# Fitting a minibinder to a helix-turn-helix protein

A surface that mixes oily side chains with polar ones sets a binder two chemical tasks: cover the oily parts closely, and leave the polar groups with partners or access to water. Here that surface belongs to a helix-turn-helix domain-containing protein from Clostridia, and the binder is a helical protein of 70 residues.

Target sequence: MDAAGLGNRIHEVRRRAGISSDKLAELCDVGAVHIRKIESGSKVPSIQLFTRICNALQISPHYLLQDSLNGEITQG

Starting binder: DAVEKAIKFVKENASEKAAESLKDLIEKWGVTPEAIEALAALVIVGEDIEDPEEILKEIRKEAKEFKKEQ

Folding the sequences together gives this model.
């Protein structure tokens, strides 16, 4: 899993949609710090939160996971 | 089928609620076998699932075979 790639794409899509990190956190029913950690790659969202992010941003999971399609879980 | 294996994995190793979320996401958005592998990896990391490597190898294998057949 490429957590940095996932976070970067979430940030990119969110910003282009004109949605603040605080607003995305509200839509997903989580804390804004949690969203920031996800976008920085410091934290990987649960599948439930990931689904809410996709729905809130109206973006496919395939796009957000594009950097992780090589199947890597750890750097190394 | 990588989709069925991923859903079963999540149901058995995380929760029925997580598996339902994965299933709903797949049904709504449609995902490729490669994306299913990435989703399974996301569940493993996000849910802190113990000893995931054998199951990931199976999902990765199924995703590779599906892509090759296309």
């Amino acid at each position: 899993m490429d957590a940095a790639g996932l976070g970067n794409r979430i940030h990119e899509v969110r910003r282009r949609a004109g949605i603040s990190s605080d607003k995305l956190a509200e839509l997903c029913d989580v804390g804004a710090v949690h969203i920031r950690k996800i976008e920085s790659g410091s934290k990987v969202p649960s599948i439930q939160l990931f689904t809410r992010i996709c729905n809130a941003l109206q973006i496919s999971p395939h796009y957000l996971l594009q950097d992780s399609l090589n199947g890597e879980i750890t750097q190394g | 089928d990588a989709v069925e294996k991923a859903i079963k994995f999540v149901k058995e190793n995380a929760s029925e609620k997580a598996a339902e979320s994965l299933k709903d996401l797949i049904e709504k958005w449609g995902v490729t076998p490669e994306a299913i592998e990435a989703l399974a990896a996301l569940v493993i990391v996000g849910e802190d699932i113990e000893d995931p490597e054998e199951i990931l190898k199976e999902i990765r294998k199924e995703a590779k075979e599906f892509k090759k057949e296309q």

All structures and binding effects described here are computed, and none is measured. The starting binder meets the target mainly through its second and third helices, and each design edits the best design so far.

## Design 1

True or false: with arginine in place of Lys28, the binder is predicted to bind less well.

Result: False; predicted binding is about the same. Lys28, in the second helix, hydrogen-bonds to target Asn55. Arginine keeps that bond and adds packing, while binder Trp29 also bonds to Asn55. Either long, positive side chain seems adequate, and lysine stays.

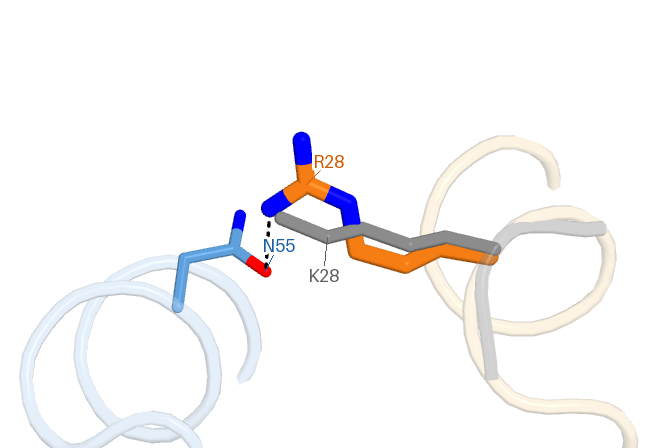
Arginine in place of Lys28 beside target Asn55, with the old side chain gray, the new one orange and target residues blue. In every panel, a dashed line is a polar contact in that particular model; some don't hold up in repeat predictions, and the text doesn't count them.

## Design 2

Determine whether predicted binding rises with isoleucine in place of Leu42 and phenylalanine in place of Arg60.

Result: No, it falls. Position 42, in the third helix, keeps target Met1, Ile47 and Phe50 and adds Val44. Position 60, in the fourth helix, goes from no steady contact to packing against target Ile73. These added contacts do not explain the decline, and the pair is dropped.

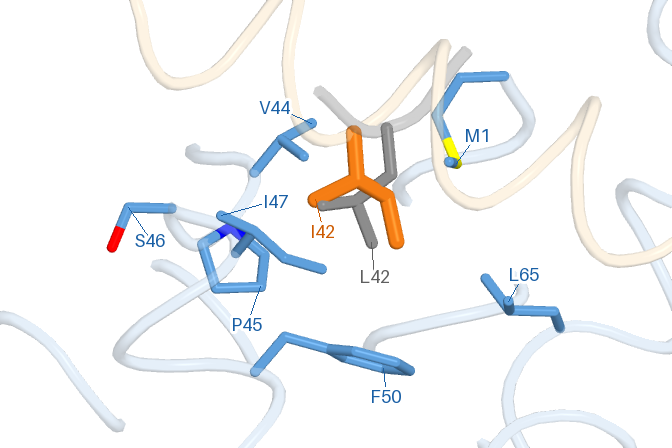
Isoleucine in place of Leu42, near target Met1, Val44, Ile47 and Phe50.

## Design 3

Are valine in place of Ala35 and isoleucine in place of Val43 harmful or helpful to the complex?

Result: Helpful, by prediction, and both carry forward. In the third helix, Val35 rests against target His62, which alanine only grazes, and Ile43 keeps the contact with target Ile47. Binder Lys17 and Leu25 also reach target Gln48 and Ile47, respectively. Slightly larger nonpolar groups may fill spare room, though neither edit is isolated.

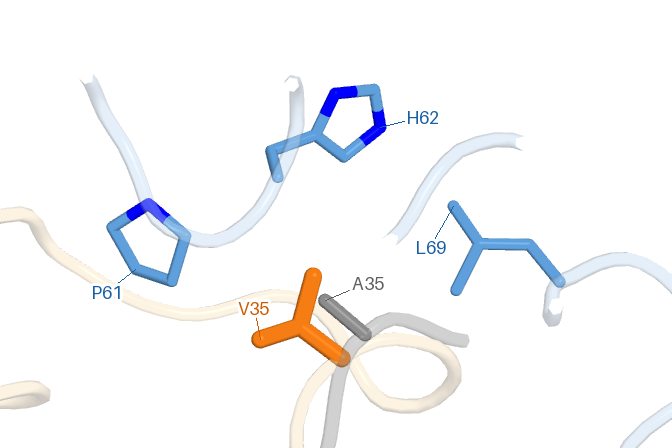
Valine in place of Ala35, near target Pro61, His62 and Leu69.

## Design 4

With isoleucine in place of Leu42 as the only edit, how well is the binder expected to bind?

Result: Probably better than before, and Ile42 is kept. It holds target Met1, Ile47 and Phe50 while trading Val44 and Pro45 for Leu65. Branching nearer the backbone may suit this oily patch. That casts suspicion on Phe60 in design 2, although the surrounding binder has changed too.

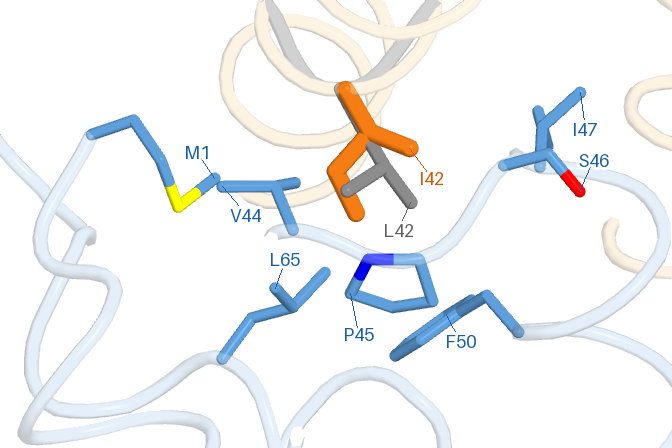
Isoleucine in place of Leu42, near target Met1, Ile47, Phe50 and Leu65.

## Design 5

True or false: tyrosine in place of Ser21, leucine in place of Glu34 and phenylalanine in place of Leu39 weaken predicted binding.

Result: True, severely, and all are discarded. Beforehand, Ser21 touches target Ile47 and Gln48, Glu34 touches Leu69, and Leu39 lies against Ile47, Phe50 and Leu65. The edited binder cannot be placed reliably, so its contacts are unknown. The aromatic rings may crowd the interface.

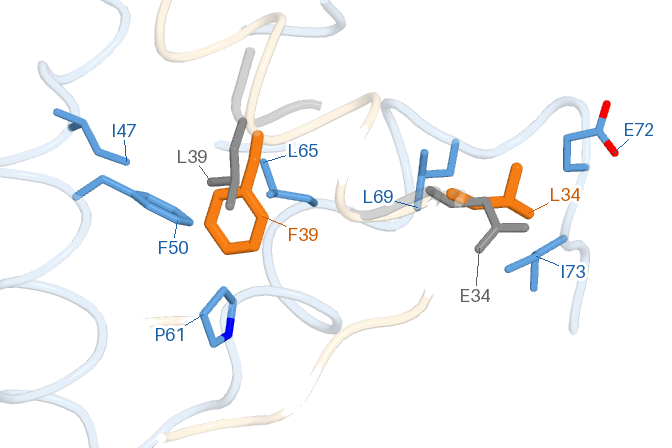
Phenylalanine in place of Leu39 and leucine in place of Glu34, near target Ile47, Phe50, Leu65 and Leu69.

## Design 6

Determine whether predicted binding rises with serine in place of Asp1 and glutamate in place of Asp24.

Result: Yes, it rises, and both carry forward. Neither aspartate holds the target steadily, nor does Ser1. Glu24, a carbon longer, reaches from the second helix to pack against target Thr51 and hydrogen-bond to Asn55. That reach plausibly explains the gain, though it is not tested alone. Binder Glu34 meanwhile slips off target Leu69.

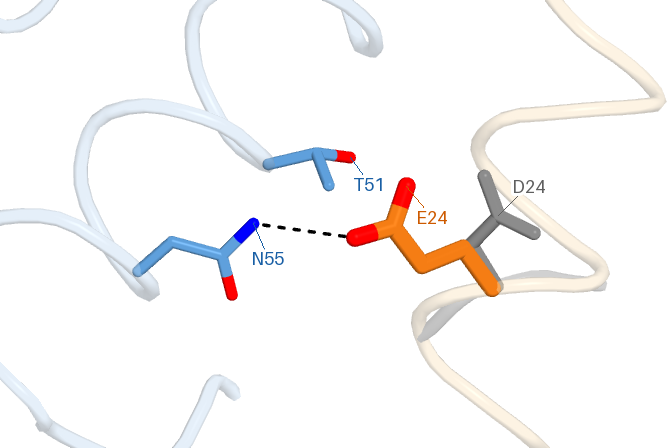
Glutamate in place of Asp24, beside target Thr51 and Asn55.

## Design 7

Are isoleucine in place of Lys17 and arginine in place of Glu37 harmful or helpful?

Result: Very harmful to the modelled complex, so neither is kept. Like lysine, Ile17 packs against target Gln48 from the second helix. Glu37, in the third, skims target Ile73 and Thr74, while arginine finds no steady partner. Such small contact changes leave the loss unexplained.

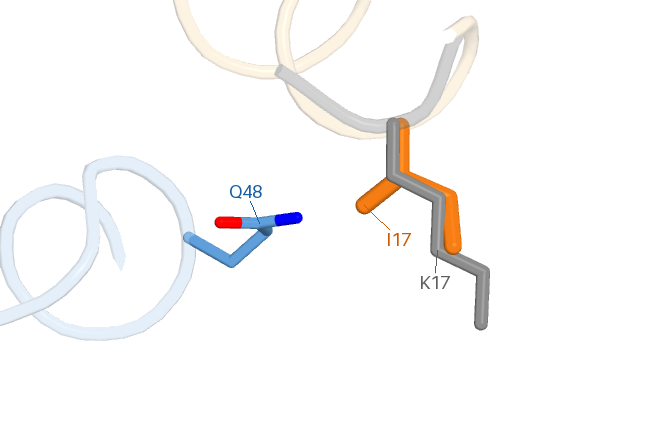
Isoleucine in place of Lys17, beside target Gln48.

## Design 8

With isoleucine in place of both Leu22 and Leu25, how well is the binder expected to bind?

Result: Probably far less well, and the leucines stay. Both second-helix positions loosen their hold on target Ile47: Ile22 only brushes it, and Ile25 exchanges it for Pro61 while keeping Phe50 and Thr51. The side chains are equally large and similarly oily, so shape is the likely problem.

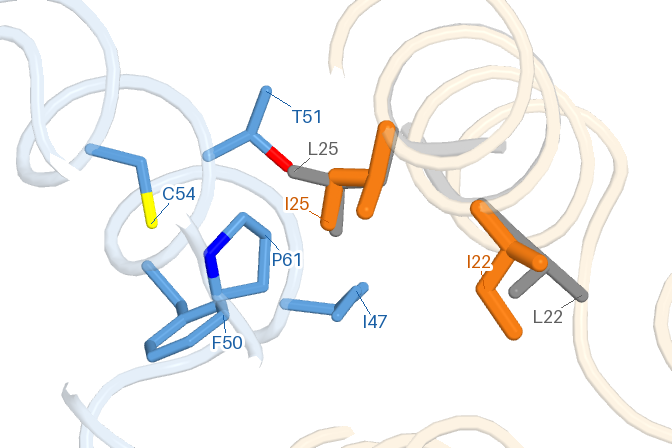
Isoleucine in place of Leu22 and Leu25, near target Ile47, Phe50, Thr51 and Pro61.

## Design 9

True or false: glutamine in place of Leu22 and valine in place of Leu25 weaken predicted binding.

Result: True, by a wide margin, and both are dropped. Polar Gln22 scarcely meets target Ile47. The shorter Val25 touches Thr51 and Pro61 but loses Ile47 and Phe50, and binder Leu39 leaves target Leu65. Poorer coverage of the oily patch is a reasonable explanation.

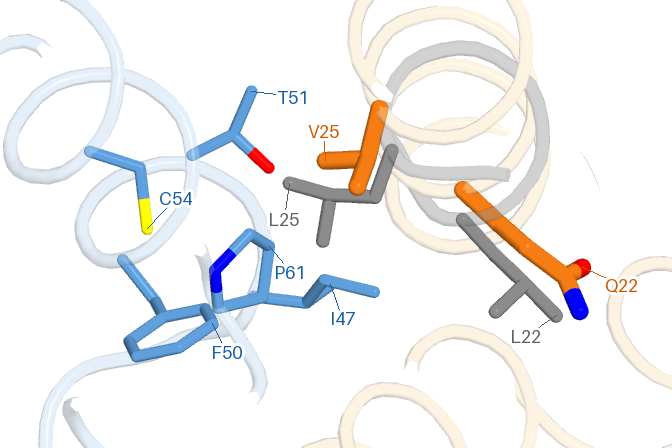
Glutamine in place of Leu22 and valine in place of Leu25, near target Ile47, Phe50 and Thr51.

## Design 10

Determine whether predicted binding rises with lysine in place of Glu34, isoleucine in place of Leu39 and tryptophan in place of Ile42.

Result: No, it falls steeply, and none is kept. Lys34 picks up target Ile73, while Ile39 loses Phe50. Trp42 spreads onto target Leu6, Val44 and Pro45 and hydrogen-bonds to the Pro45 backbone. However, binder Ala41 and Val45 lose target Met1 and Val44, respectively, so the large ring may displace its third-helix neighbors.

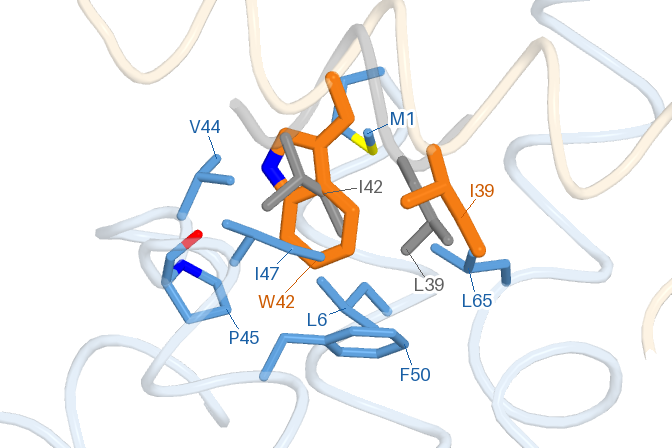
Tryptophan in place of Ile42 and isoleucine in place of Leu39, near target Met1, Pro45, Ile47 and Phe50.

## Design 11

Is isoleucine in place of Leu25, on its own, harmful or helpful?

Result: Neither; it is roughly neutral in the prediction and is not adopted here. Ile25 keeps target Ile47, Phe50 and Thr51 and adds Pro61. The loss in design 8 therefore seems to come from replacing Leu22, alone or in combination.

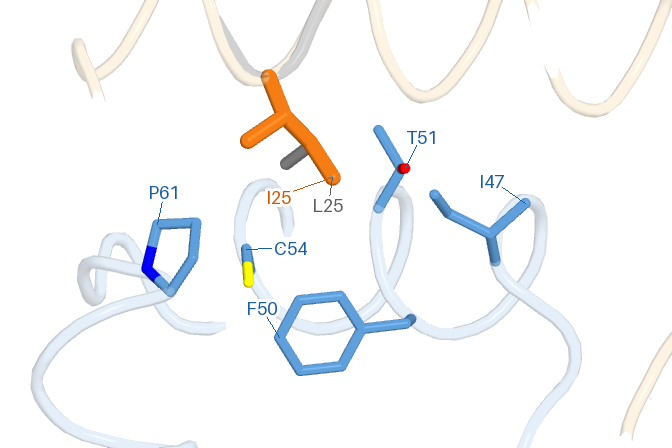
Isoleucine in place of Leu25, near target Ile47, Phe50, Thr51 and Pro61.

## Design 12

With valine in place of Ser21 and proline in place of Glu37, how well is the binder expected to bind?

Result: Probably much less well, and both are dropped. Val21 adds target Gln48 to its Ile47 contact, and Pro37 just grazes target Gly71. Binder Glu34 bonds to target His62, but Lys17 and Glu24 lose their partners. Proline lacks the backbone hydrogen a helix needs and may distort the third helix, though valine could share the blame.

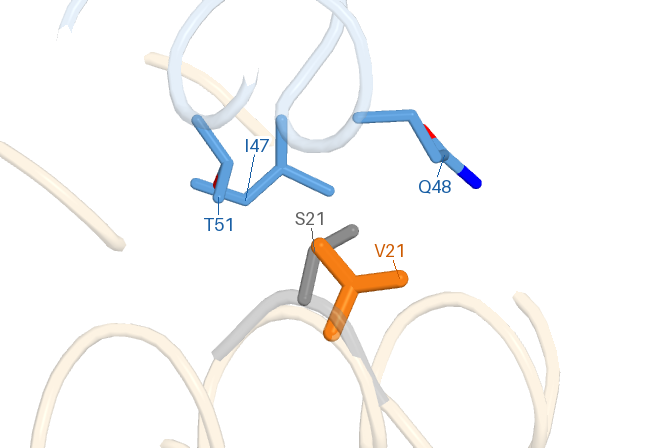
Valine in place of Ser21, near target Ile47, Gln48 and Thr51.

## Design 13

True or false: tyrosine in place of Lys28, phenylalanine in place of Ile42 and methionine in place of Gly46 weaken predicted binding.

Result: True, greatly, and none is kept. Tyr28 gives up the hydrogen bond to target Asn55, as does binder Glu24, although Trp29 gains one. Phe42 shifts from target Phe50 and Leu65 toward the Val44 to Ser46 loop, where Met46 now packs too. The added bulk may pull the binder out of position.

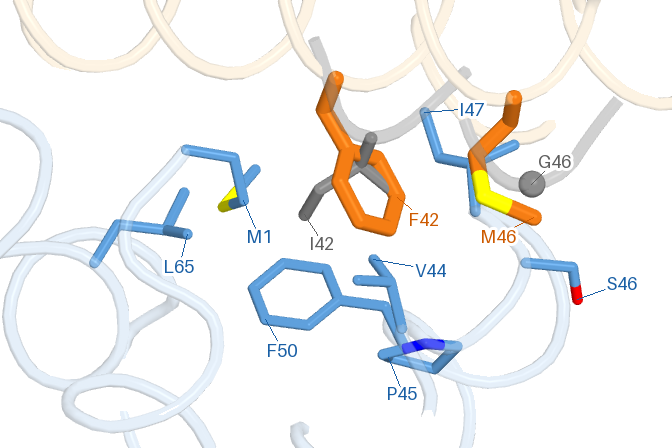
Phenylalanine in place of Ile42 and methionine in place of Gly46, near target Val44, Pro45, Ser46 and Phe50.

## Design 14

Determine whether predicted binding rises with isoleucine in place of Leu25, glutamate in place of Ala41 and serine in place of Glu54.

Result: Yes, it rises, and all three carry forward. Ile25 again adds target Pro61. Glu41, in the third helix, keeps alanine's packing on target Met1 and hydrogen-bonds to its backbone, while binder Glu34 regains target Leu69. Position 54 has no steady contact either way. Since Ile25 alone is neutral, the new bond is a plausible but unproven cause.

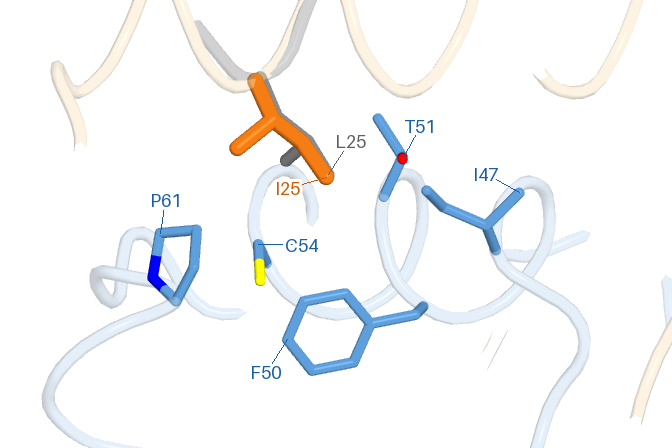
Isoleucine in place of Leu25, beside target Ile47, Phe50, Thr51 and Pro61.

## Design 15

Are arginine in place of Lys5 and serine in place of Thr32 harmful or helpful?

Result: Neither; predicted binding hardly moves, and they are left out. Position 5, in the first helix, stays off the target, and loop position 32 only brushes target His62 with either residue. These conservative edits preserve charge and polarity.

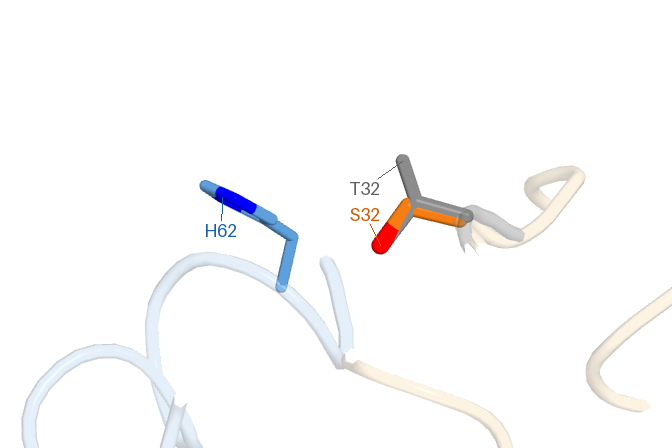
Serine in place of Thr32, near target His62.

## Design 16

With phenylalanine in place of Ile36, how well is the binder expected to bind?

Result: Probably less well, so isoleucine stays. Neither side chain at this third-helix position holds the target, and the contacts offer no explanation. The ring might disturb the binder's own packing.

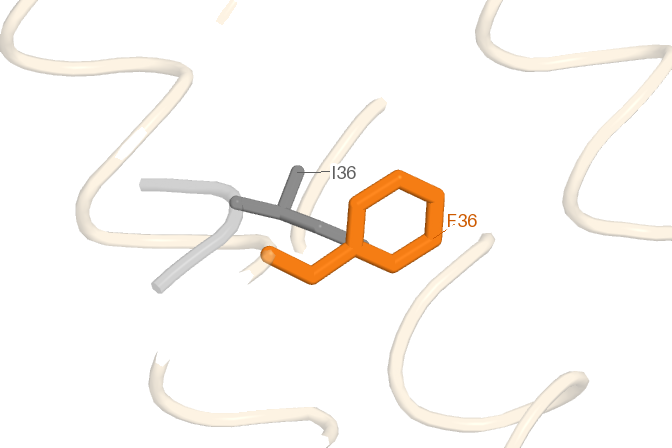
Phenylalanine in place of Ile36, with no target residue close enough to draw.

## Design 17

True or false: leucine in place of Ala6 and glutamate in place of Val45 weaken predicted binding.

Result: True, and both are dropped. Position 6 stays clear of the target. Glu45 still packs against target Val44, but sets a charge beside an oily side chain. That mismatch, or crowding by Leu6 within the binder, could be responsible.

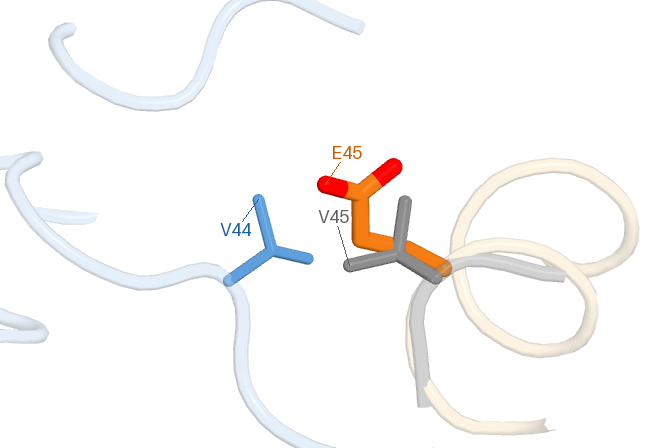
Glutamate in place of Val45, beside target Val44.

## Design 18

Determine whether predicted binding rises with aspartate in place of Lys17.

Result: No, it stays about level, and lysine remains. Both residues pack against target Gln48, so a positive charge seems unnecessary here. Loss of that charge is thus an unlikely explanation for design 7.

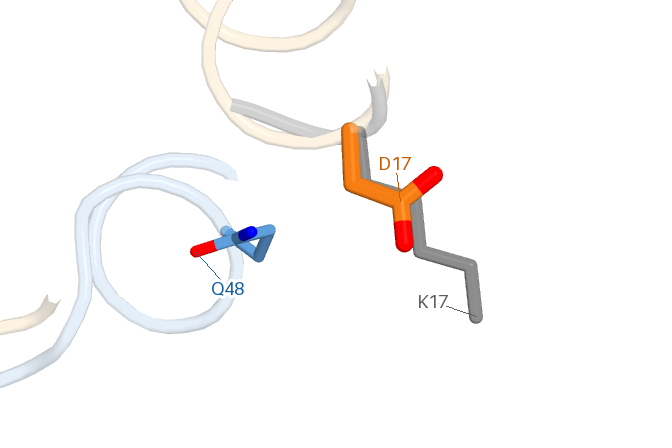
Aspartate in place of Lys17, beside target Gln48.

## What this target wants from a binder

Design 14 is the best overall and is predicted to bind far better than the start, with a confidently modelled interface. It carries the edits Ser1, Glu24, Ile25, Val35, Glu41, Ile42, Ile43 and Ser54.

Final binder: SAVEKAIKFVKENASEKAAESLKEIIEKWGVTPEVIEALAEIIIVGEDIEDPESILKEIRKEAKEFKKEQ

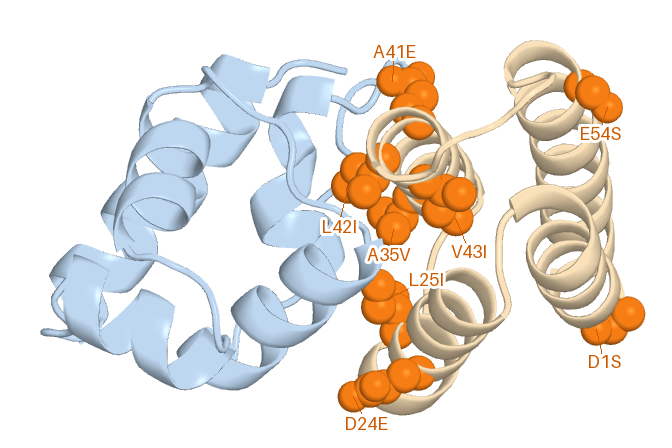
The final complex, with the target pale blue, the binder pale orange and side chains that differ from the start as orange spheres.

The predictions favor medium-sized aliphatic side chains over target Ile47, Phe50 and Leu65: leucine or isoleucine at binder position 25, leucine at 39, and isoleucine at 42 and 43, with Leu22 retained nearby. Binder Trp29, never varied, covers target Cys54 and Gln58 through Pro61. Binder Val35 meets target His62 and Leu69, and Val45 meets Val44.

Around this patch, the predictions favor long polar side chains. Binder Glu24 and lysine or arginine at 28 hydrogen-bond to target Asn55, Glu41 to the Met1 backbone, and Glu47 to Gln48.

They disfavor phenylalanine at 36, along with combinations that put aromatic rings at 21, 28, 39 or 42, replace Leu22 or Glu37, or add a charge at 45, although those grouped edits leave individual blame uncertain. Extra contacts alone do not ensure better predicted binding, and new bulk is best avoided where it displaces neighbors that already fit.